# Side-chain substitutions in a nanobody against a Moraxellaceae carboxypeptidase regulatory-like domain-containing protein

A tryptophan on a β-strand, close to a lysine and several nonpolar side chains, marked the site studied on this target, a carboxypeptidase regulatory-like domain-containing protein from Moraxellaceae. The binder was a nanobody of 122 residues.

Target sequence: MELLMIIGIYYGQLSAGYIAGSGDGIVTVQGKPASRKIWLLNANTMVVEQIVTSLKNGHYLFMGLDPNKKYLVMVRDYKREYEPFVWDYLTPSDDLTIAEQQALRLSWQTN

Starting nanobody: QVQLQESGGGLVQAGGSLRLSCAASGNIFSSDIMGWYRQAPGKEREFVASILWDGSTFYADSVKGRFTISRDNAKNTVYLQMNSLKPEDTAVYYCAVLRLSDDDDVDYEYYWGQGTQVTVSS

A model of the two together, with the target as the first chain:
Amino acid sequence: MELLMIIGIYYGQLSAGYIAGSGDGIVTVQGKPASRKIWLLNANTMVVEQIVTSLKNGHYLFMGLDPNKKYLVMVRDYKREYEPFVWDYLTPSDDLTIAEQQALRLSWQTN
Amino acid sequence: QVQLQESGGGLVQAGGSLRLSCAASGNIFSSDIMGWYRQAPGKEREFVASILWDGSTFYADSVKGRFTISRDNAKNTVYLQMNSLKPEDTAVYYCAVLRLSDDDDVDYEYYWGQGTQVTVSS
């Protein structure tokens, strides 16, 4: 009974959902990969939940997300030159373990 | 800075409608998120609705289908059309701007109006 409670809390508490910016989903400015501040907002509450900076190659990763929630990813218009670059209504992926997500992030930093 | 002025609040019977307005002045950025929040007595302020520069809209689950946010870019004004009002919608409604900041020390900030009272009687 206590173990089942812990297992239930574990799945909900871990929130192994993630949103990765890779491949065609990297951050770009005028078609070139770029390092930019990125805001993750809860799409139902508009609360800013996480903030990361993309790598120079445009990759980024948000971890610890609830796969049952929807999120917005925004890159703001720097000095009012462009509209926010990436703005998506996203459901997190959950097909990688936390360790695999960390390994993915590390693989981007060596390139 | 950003200054926000709400209007349109008042007393209405359940099932009725109200339209709130928010006039924004000052420096408004294209990345600013304009919206409405509310606070009932003894409760925390909660999100109601927001609208982005491209017309995209977002709503709290409790108001979906009943409330509609819109904007008039020429007047720099945001509206909240509230239909099918319920007593639980009674609150002070605040216009807000959420500004995402490129500053290293500040990641985001809110600018708030003074609020307008909405009271829904049964």

All structures and changes in binding described here were computed, and none was measured. Residues were numbered sequentially along each chain, without an antibody scheme. Each variant was made from the working design, the best nanobody up to that point, which was replaced only where stated.

1. S30G removed a CDR1 side chain that only grazed target Asp77. The prediction was that binding would not change. Gly30 made no lasting contact, and although some contacts shifted elsewhere, the serine had probably contributed little.

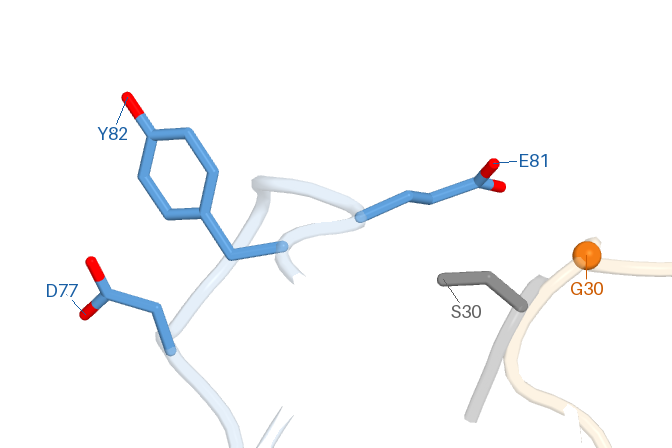
S30G near target Asp77, Glu81 and Tyr82, with the old side chain in gray, the new one in orange and target residues in blue. Only one of the repeated predictions is pictured each time, with dashes for its possible hydrogen bonds; only those that persist from model to model count as bonds in the text.

2. Y108L replaced a CDR3 tyrosine that lay against target Val48 and Ile51. Relative to the working design, the variant was predicted to bind worse. It could not be placed reliably on the target, but leucine may have covered this nonpolar patch less well than the flat ring.

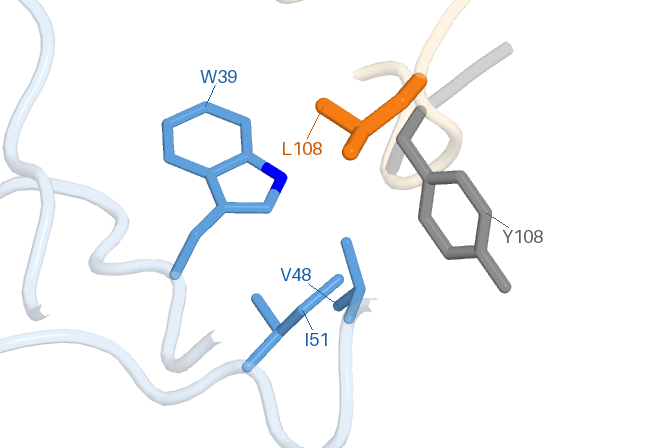
Y108L with target Trp39, Val48 and Ile51.

3. D54N neutralized a CDR2 aspartate that had no persistent partner on the target. The substitution seemed to leave computed affinity intact. Asn54 was equally unengaged, suggesting that the charge mattered little, although binder Trp53 gained contacts with target Met74 and Val86.

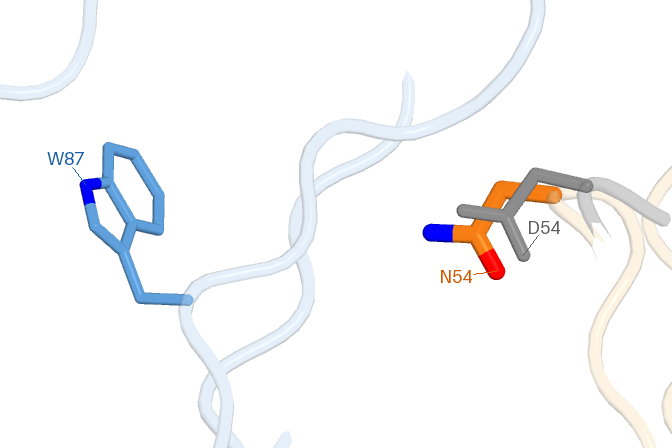
D54N with target Trp87.

4. Y108W enlarged the ring that rested on target Val48 and Ile51. Modelled with the target, this variant was a far weaker binder, with no dependable pose. Since leucine had also fared poorly, the site probably required something close to the shape of tyrosine, beyond mere hydrophobicity.

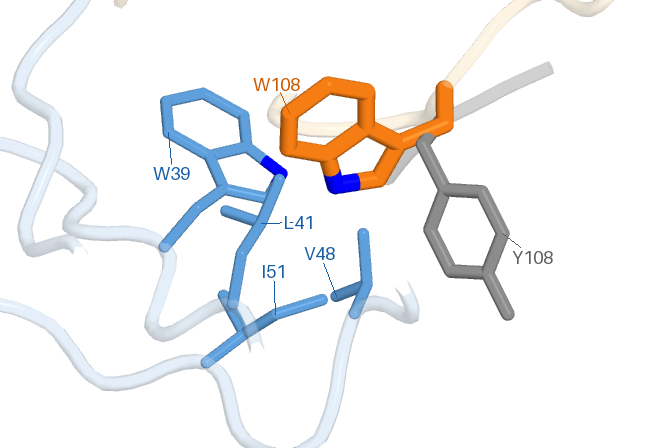
Y108W laid onto the earlier design's pose, with target Trp39, Leu41, Val48 and Ile51.

5. L98Y, S101R and D102Y were combined in CDR3. Leu98 had brushed target Leu41, Met46 and Val48, Ser101 had made a backbone hydrogen bond to target Lys37, and Asp102 had touched target Tyr78. The predicted result was a setback, and no trustworthy pose emerged. Crowding, or an arginine near the target lysine, might have been responsible, but the effects could not be separated.

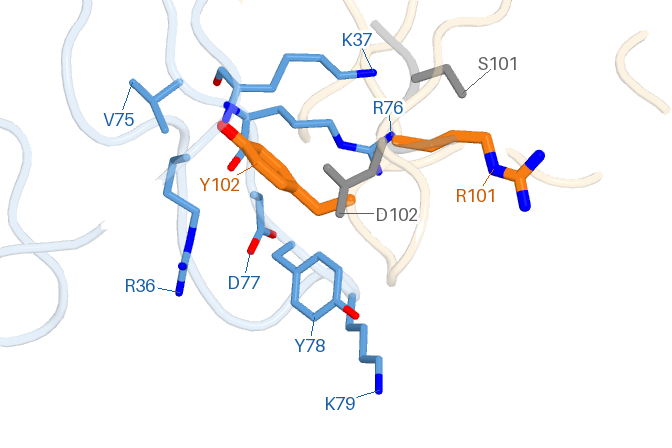
D102Y and S101R laid onto the earlier design's pose, near target Lys37, Arg76 and Tyr78.

6. F58Y, D102N and D107E altered CDR2 and CDR3. Phe58 had contacted target Met46 and Leu72, and Asp102 target Tyr78. Asp107 had engaged the target through a salt bridge to Lys37, a backbone hydrogen bond to Trp39 and packing against Ile51. The set appeared inconsequential for predicted binding. Asn102 and Glu107 preserved their predecessors' contacts, and Tyr58 hydrogen-bonded to target Asp88, a gain perhaps offset by hydrogen bonds lost at binder Asp61 and Ser101.

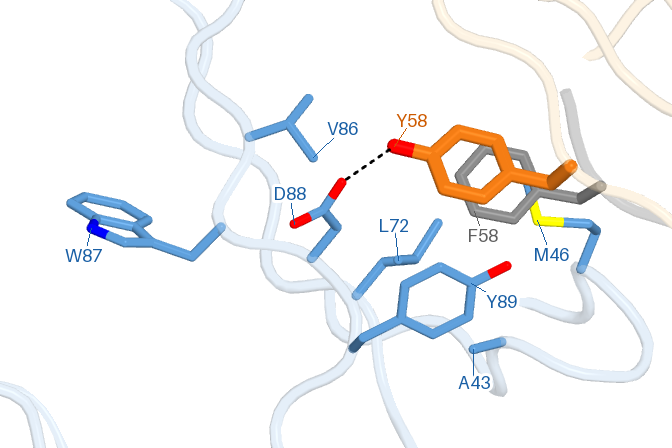
F58Y with target Met46, Leu72, Asp88 and Tyr89.

7. L98F, L100N and D102E all fell in CDR3. Leu100 had nestled against target Trp39 and Met74, with a backbone hydrogen bond to target Arg76, while Leu98 had skimmed the nonpolar surface and Asp102 had met target Tyr78. Adopting these substitutions was predicted to cause a large loss of binding. No reliable pose was found. Placing a polar amide on nonpolar residues was a plausible cause, though L100N was not tested alone.

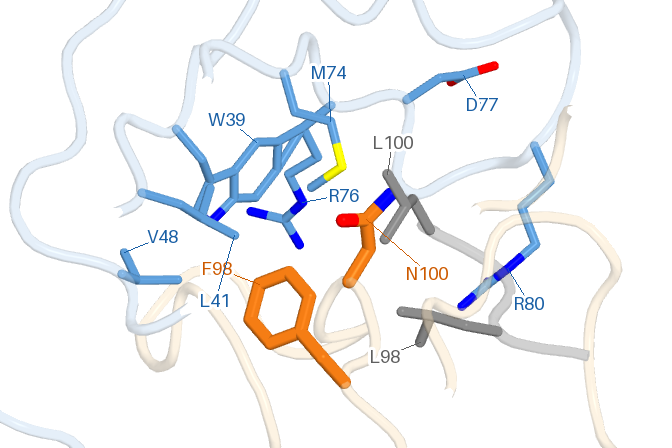
L100N and L98F with target Trp39, Leu41, Met74 and Arg76.

8. F58Y alone added a hydroxyl to the ring beside target Met46 and Leu72. The variant was computed to bind about as well as the working design. Tyr58 lay against target Leu72, Asp88 and Tyr89 and again hydrogen-bonded to Asp88. However, binder Ile33 left target Met46 and binder Asp61 lost its bond to target Asn44, so the changes may have cancelled.

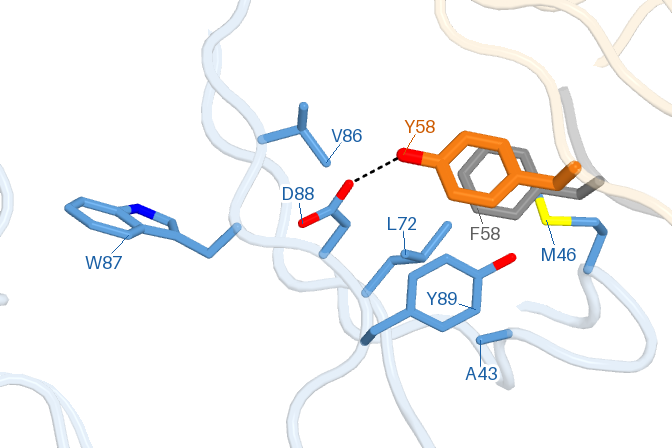
F58Y among target Met46, Leu72, Trp87, Asp88 and Tyr89.

9. L100F, D107I and Y108P replaced the CDR3 leucine on target Trp39 and Met74, the aspartate paired with target Lys37, and the tyrosine on target Val48 and Ile51. Together they seemed to diminish modelled affinity sharply, leaving no credible pose. Isoleucine cannot form a salt bridge, proline restricts the backbone and phenylalanine adds bulk, so any of them could have contributed.

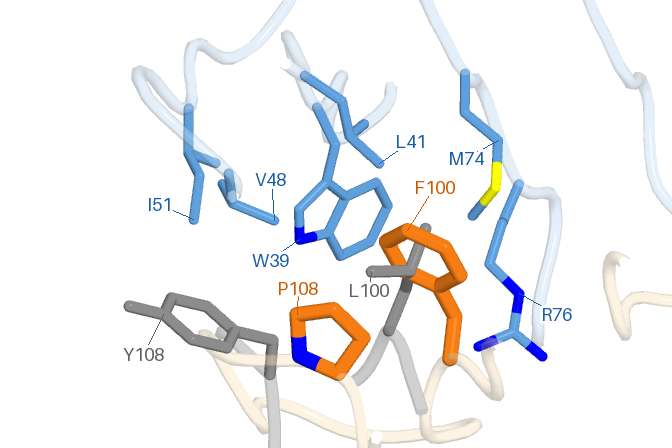
L100F and Y108P with target Trp39, Val48, Ile51 and Met74.

10. L52F enlarged a CDR2 residue that had no stable contact with the target. In the modelled complex, the variant was seemingly no different as a binder. Phe52 reached target Met46, Leu72, Met74 and Val86, while binder Ile33 and Asp61 lost their respective contacts with target Met46 and Asn44. The added packing may simply have displaced existing interactions.

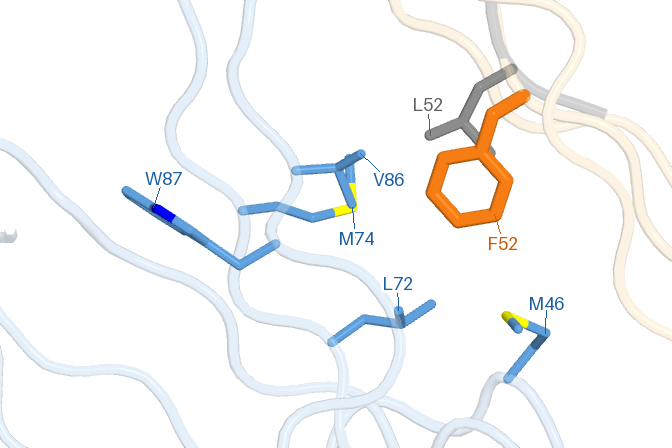
L52F with target Met46, Leu72, Met74 and Val86.

11. D102M exchanged the CDR3 aspartate beside target Tyr78 for methionine. The predicted result was an improvement, and this variant became the working design. Met102 retained target Tyr78 and also reached target Trp39. Binder Ser30 gained a hydrogen bond to the backbone of target Tyr82, although binder Leu100 lost its bond to target Arg76. A flexible, nonpolar chain probably suited the aromatic neighbours better than a carboxylate. Removing the charge may not have sufficed, since the combination containing Asn102 had been neutral.

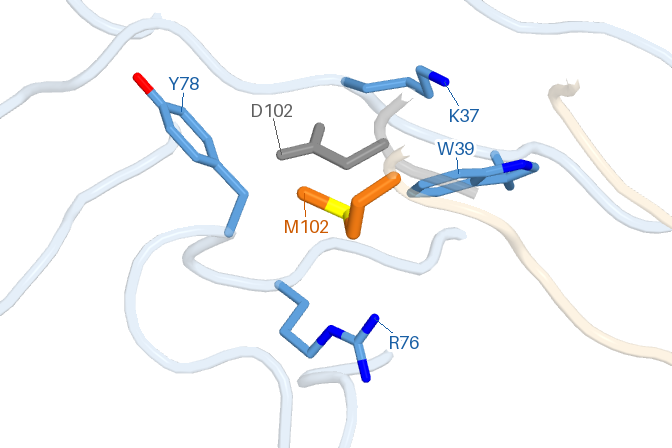
D102M with target Lys37, Trp39, Arg76 and Tyr78.

12. I33F introduced a ring in CDR1, where isoleucine had touched target Met74. It appeared detrimental to predicted binding. Phe33 kept that contact and added none, while binder Trp53 lost a hydrogen bond to the backbone of target Phe85. The extra bulk may have disturbed the adjacent CDR2.

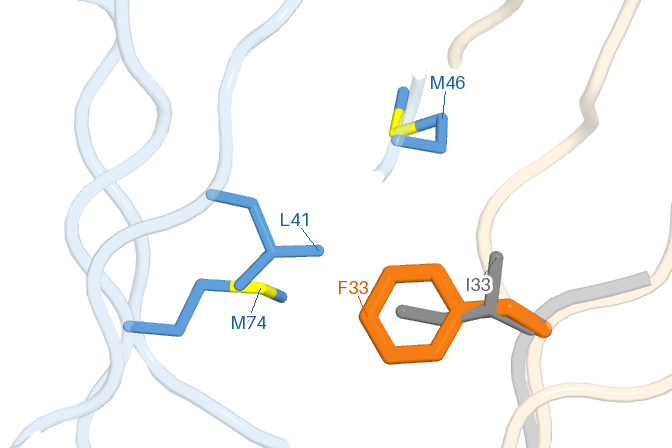
I33F with target Leu41, Met46 and Met74.

13. T57A, F58Y and E109Y were made together. Phe58 now lay against target Leu72, Trp87 and Tyr89, whereas Thr57 in CDR2 and Glu109 in CDR3 had no regular partners. The calculation indicated that binding would improve, and all three were carried into the working design. Tyr58 contacted target Met46 and Leu72 and hydrogen-bonded to target Asp88, and binder Phe29 reached target Arg80. Ala57 and Tyr109 remained unengaged. Because F58Y alone had been neutral in the starting design, the gain could not be assigned to one substitution.

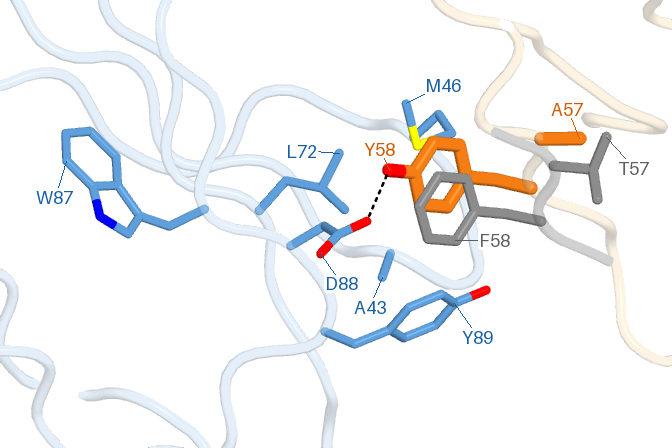
F58Y and T57A with target Met46, Leu72 and Asp88.

14. Y58F, Y59F and D107F placed phenylalanine at positions that had, respectively, hydrogen-bonded to target Asp88, grazed target Asn44 and paired with target Lys37. Compared with the working design, the variant was expected to bind worse. Phe107 kept the backbone bond to target Trp39 and the packing against target Ile51, and Phe59 remained marginal. The lost salt bridge and the lost bond to Asp88 were the likeliest causes, separately or together.

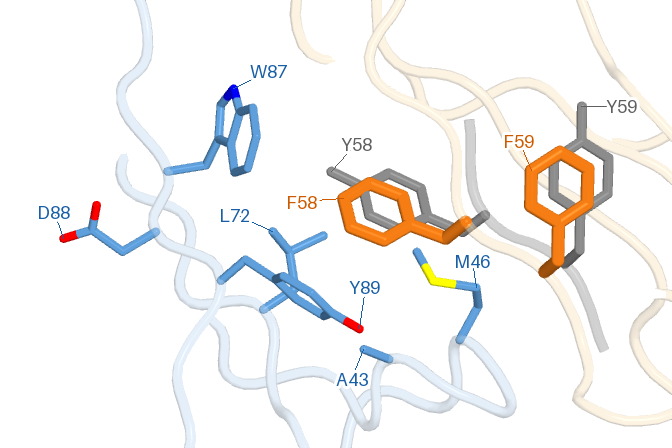
Y58F and Y59F with target Met46, Leu72, Asp88 and Tyr89.

15. D107Y changed only the CDR3 aspartate that engaged target Lys37, Trp39 and Ile51. It seemed to reduce computed affinity greatly, and the complex could not be modelled with confidence. Glutamate had been tolerated here, whereas every variant with an uncharged replacement had suffered, suggesting a need for negative charge opposite the lysine. The contacts did not explain why this variant fared worse than the one containing Phe107.

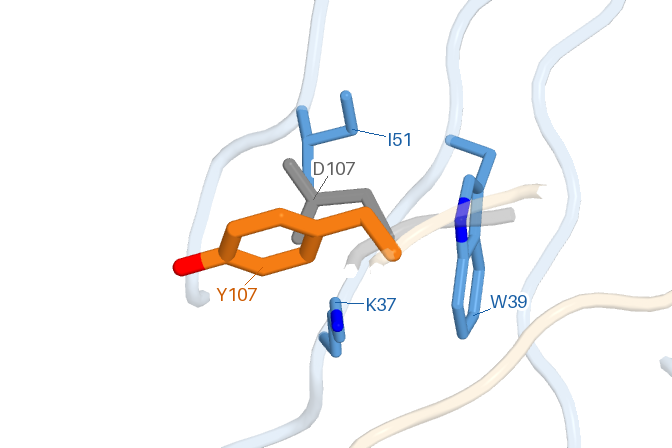
D107Y laid onto the earlier design's pose, with target Lys37, Trp39 and Ile51.

16. Y58R replaced the CDR2 tyrosine that covered target Met46 and Leu72 and bonded to target Asp88. As modelled, the variant was a much weaker binder and had no reliable pose. Although arginine could in principle pair with the aspartate, it probably could not reproduce the nonpolar packing of either phenylalanine or tyrosine.

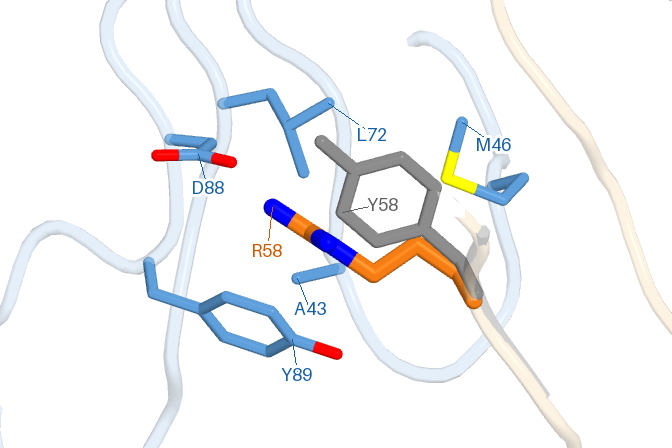
Y58R laid onto the earlier design's pose, with target Met46, Leu72 and Asp88.

17. S101H, Y108K and Y110M altered CDR3, where Ser101 had made a backbone bond to target Lys37, Tyr108 had rested on target Val48 and Tyr110 had lightly touched target Met46. The predicted result was a severe setback, without a dependable pose. A charge on the nonpolar patch would fit the earlier sensitivity of position 108, but the other substitutions may have shared responsibility.

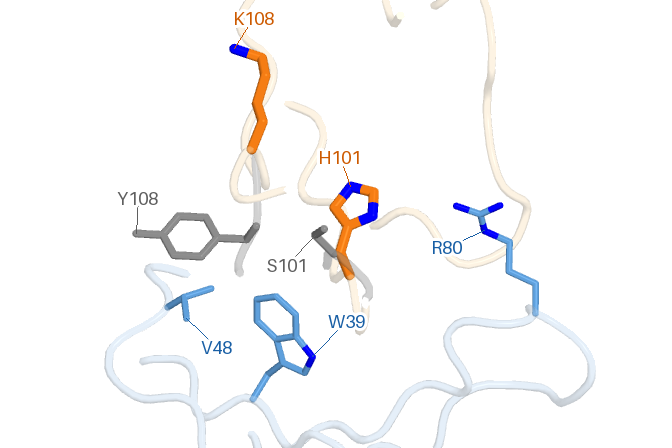
S101H and Y108K with target Trp39, Val48 and Arg80.

The best design overall was variant 13, which carried T57A, F58Y, D102M and E109Y. It was predicted to bind far better than the starting nanobody, and its interface was modelled with moderate confidence.

Final sequence: QVQLQESGGGLVQAGGSLRLSCAASGNIFSSDIMGWYRQAPGKEREFVASILWDGSAYYADSVKGRFTISRDNAKNTVYLQMNSLKPEDTAVYYCAVLRLSMDDDVDYYYYWGQGTQVTVSS

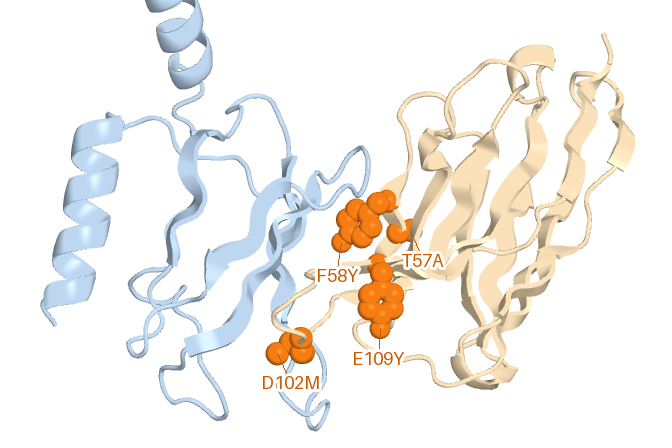
The final complex, with the target in pale blue, the binder in pale orange and side chains that differ from the start as orange spheres.

The predictions favored a CDR3 fitted around target Trp39 and Lys37. This meant methionine at binder position 102 against target Trp39 and Tyr78, an acidic residue at 107 opposite the lysine, and tyrosine at 108 over target Val48. Binder Leu100 also appeared worth keeping, although it was changed only in combinations. On the surface formed by target Met46, Leu72 and Met74, the models favored isoleucine over phenylalanine at binder position 33 and an aromatic ring at 58, where tyrosine accompanied a gain only alongside Ala57 and Tyr109 in the Met102 design.

The predictions argued against arginine at binder position 58, bulky uncharged residues at 107, and leucine, tryptophan or probably lysine at 108. Additional contacts, such as those made by binder Phe52, did not by themselves ensure better predicted binding.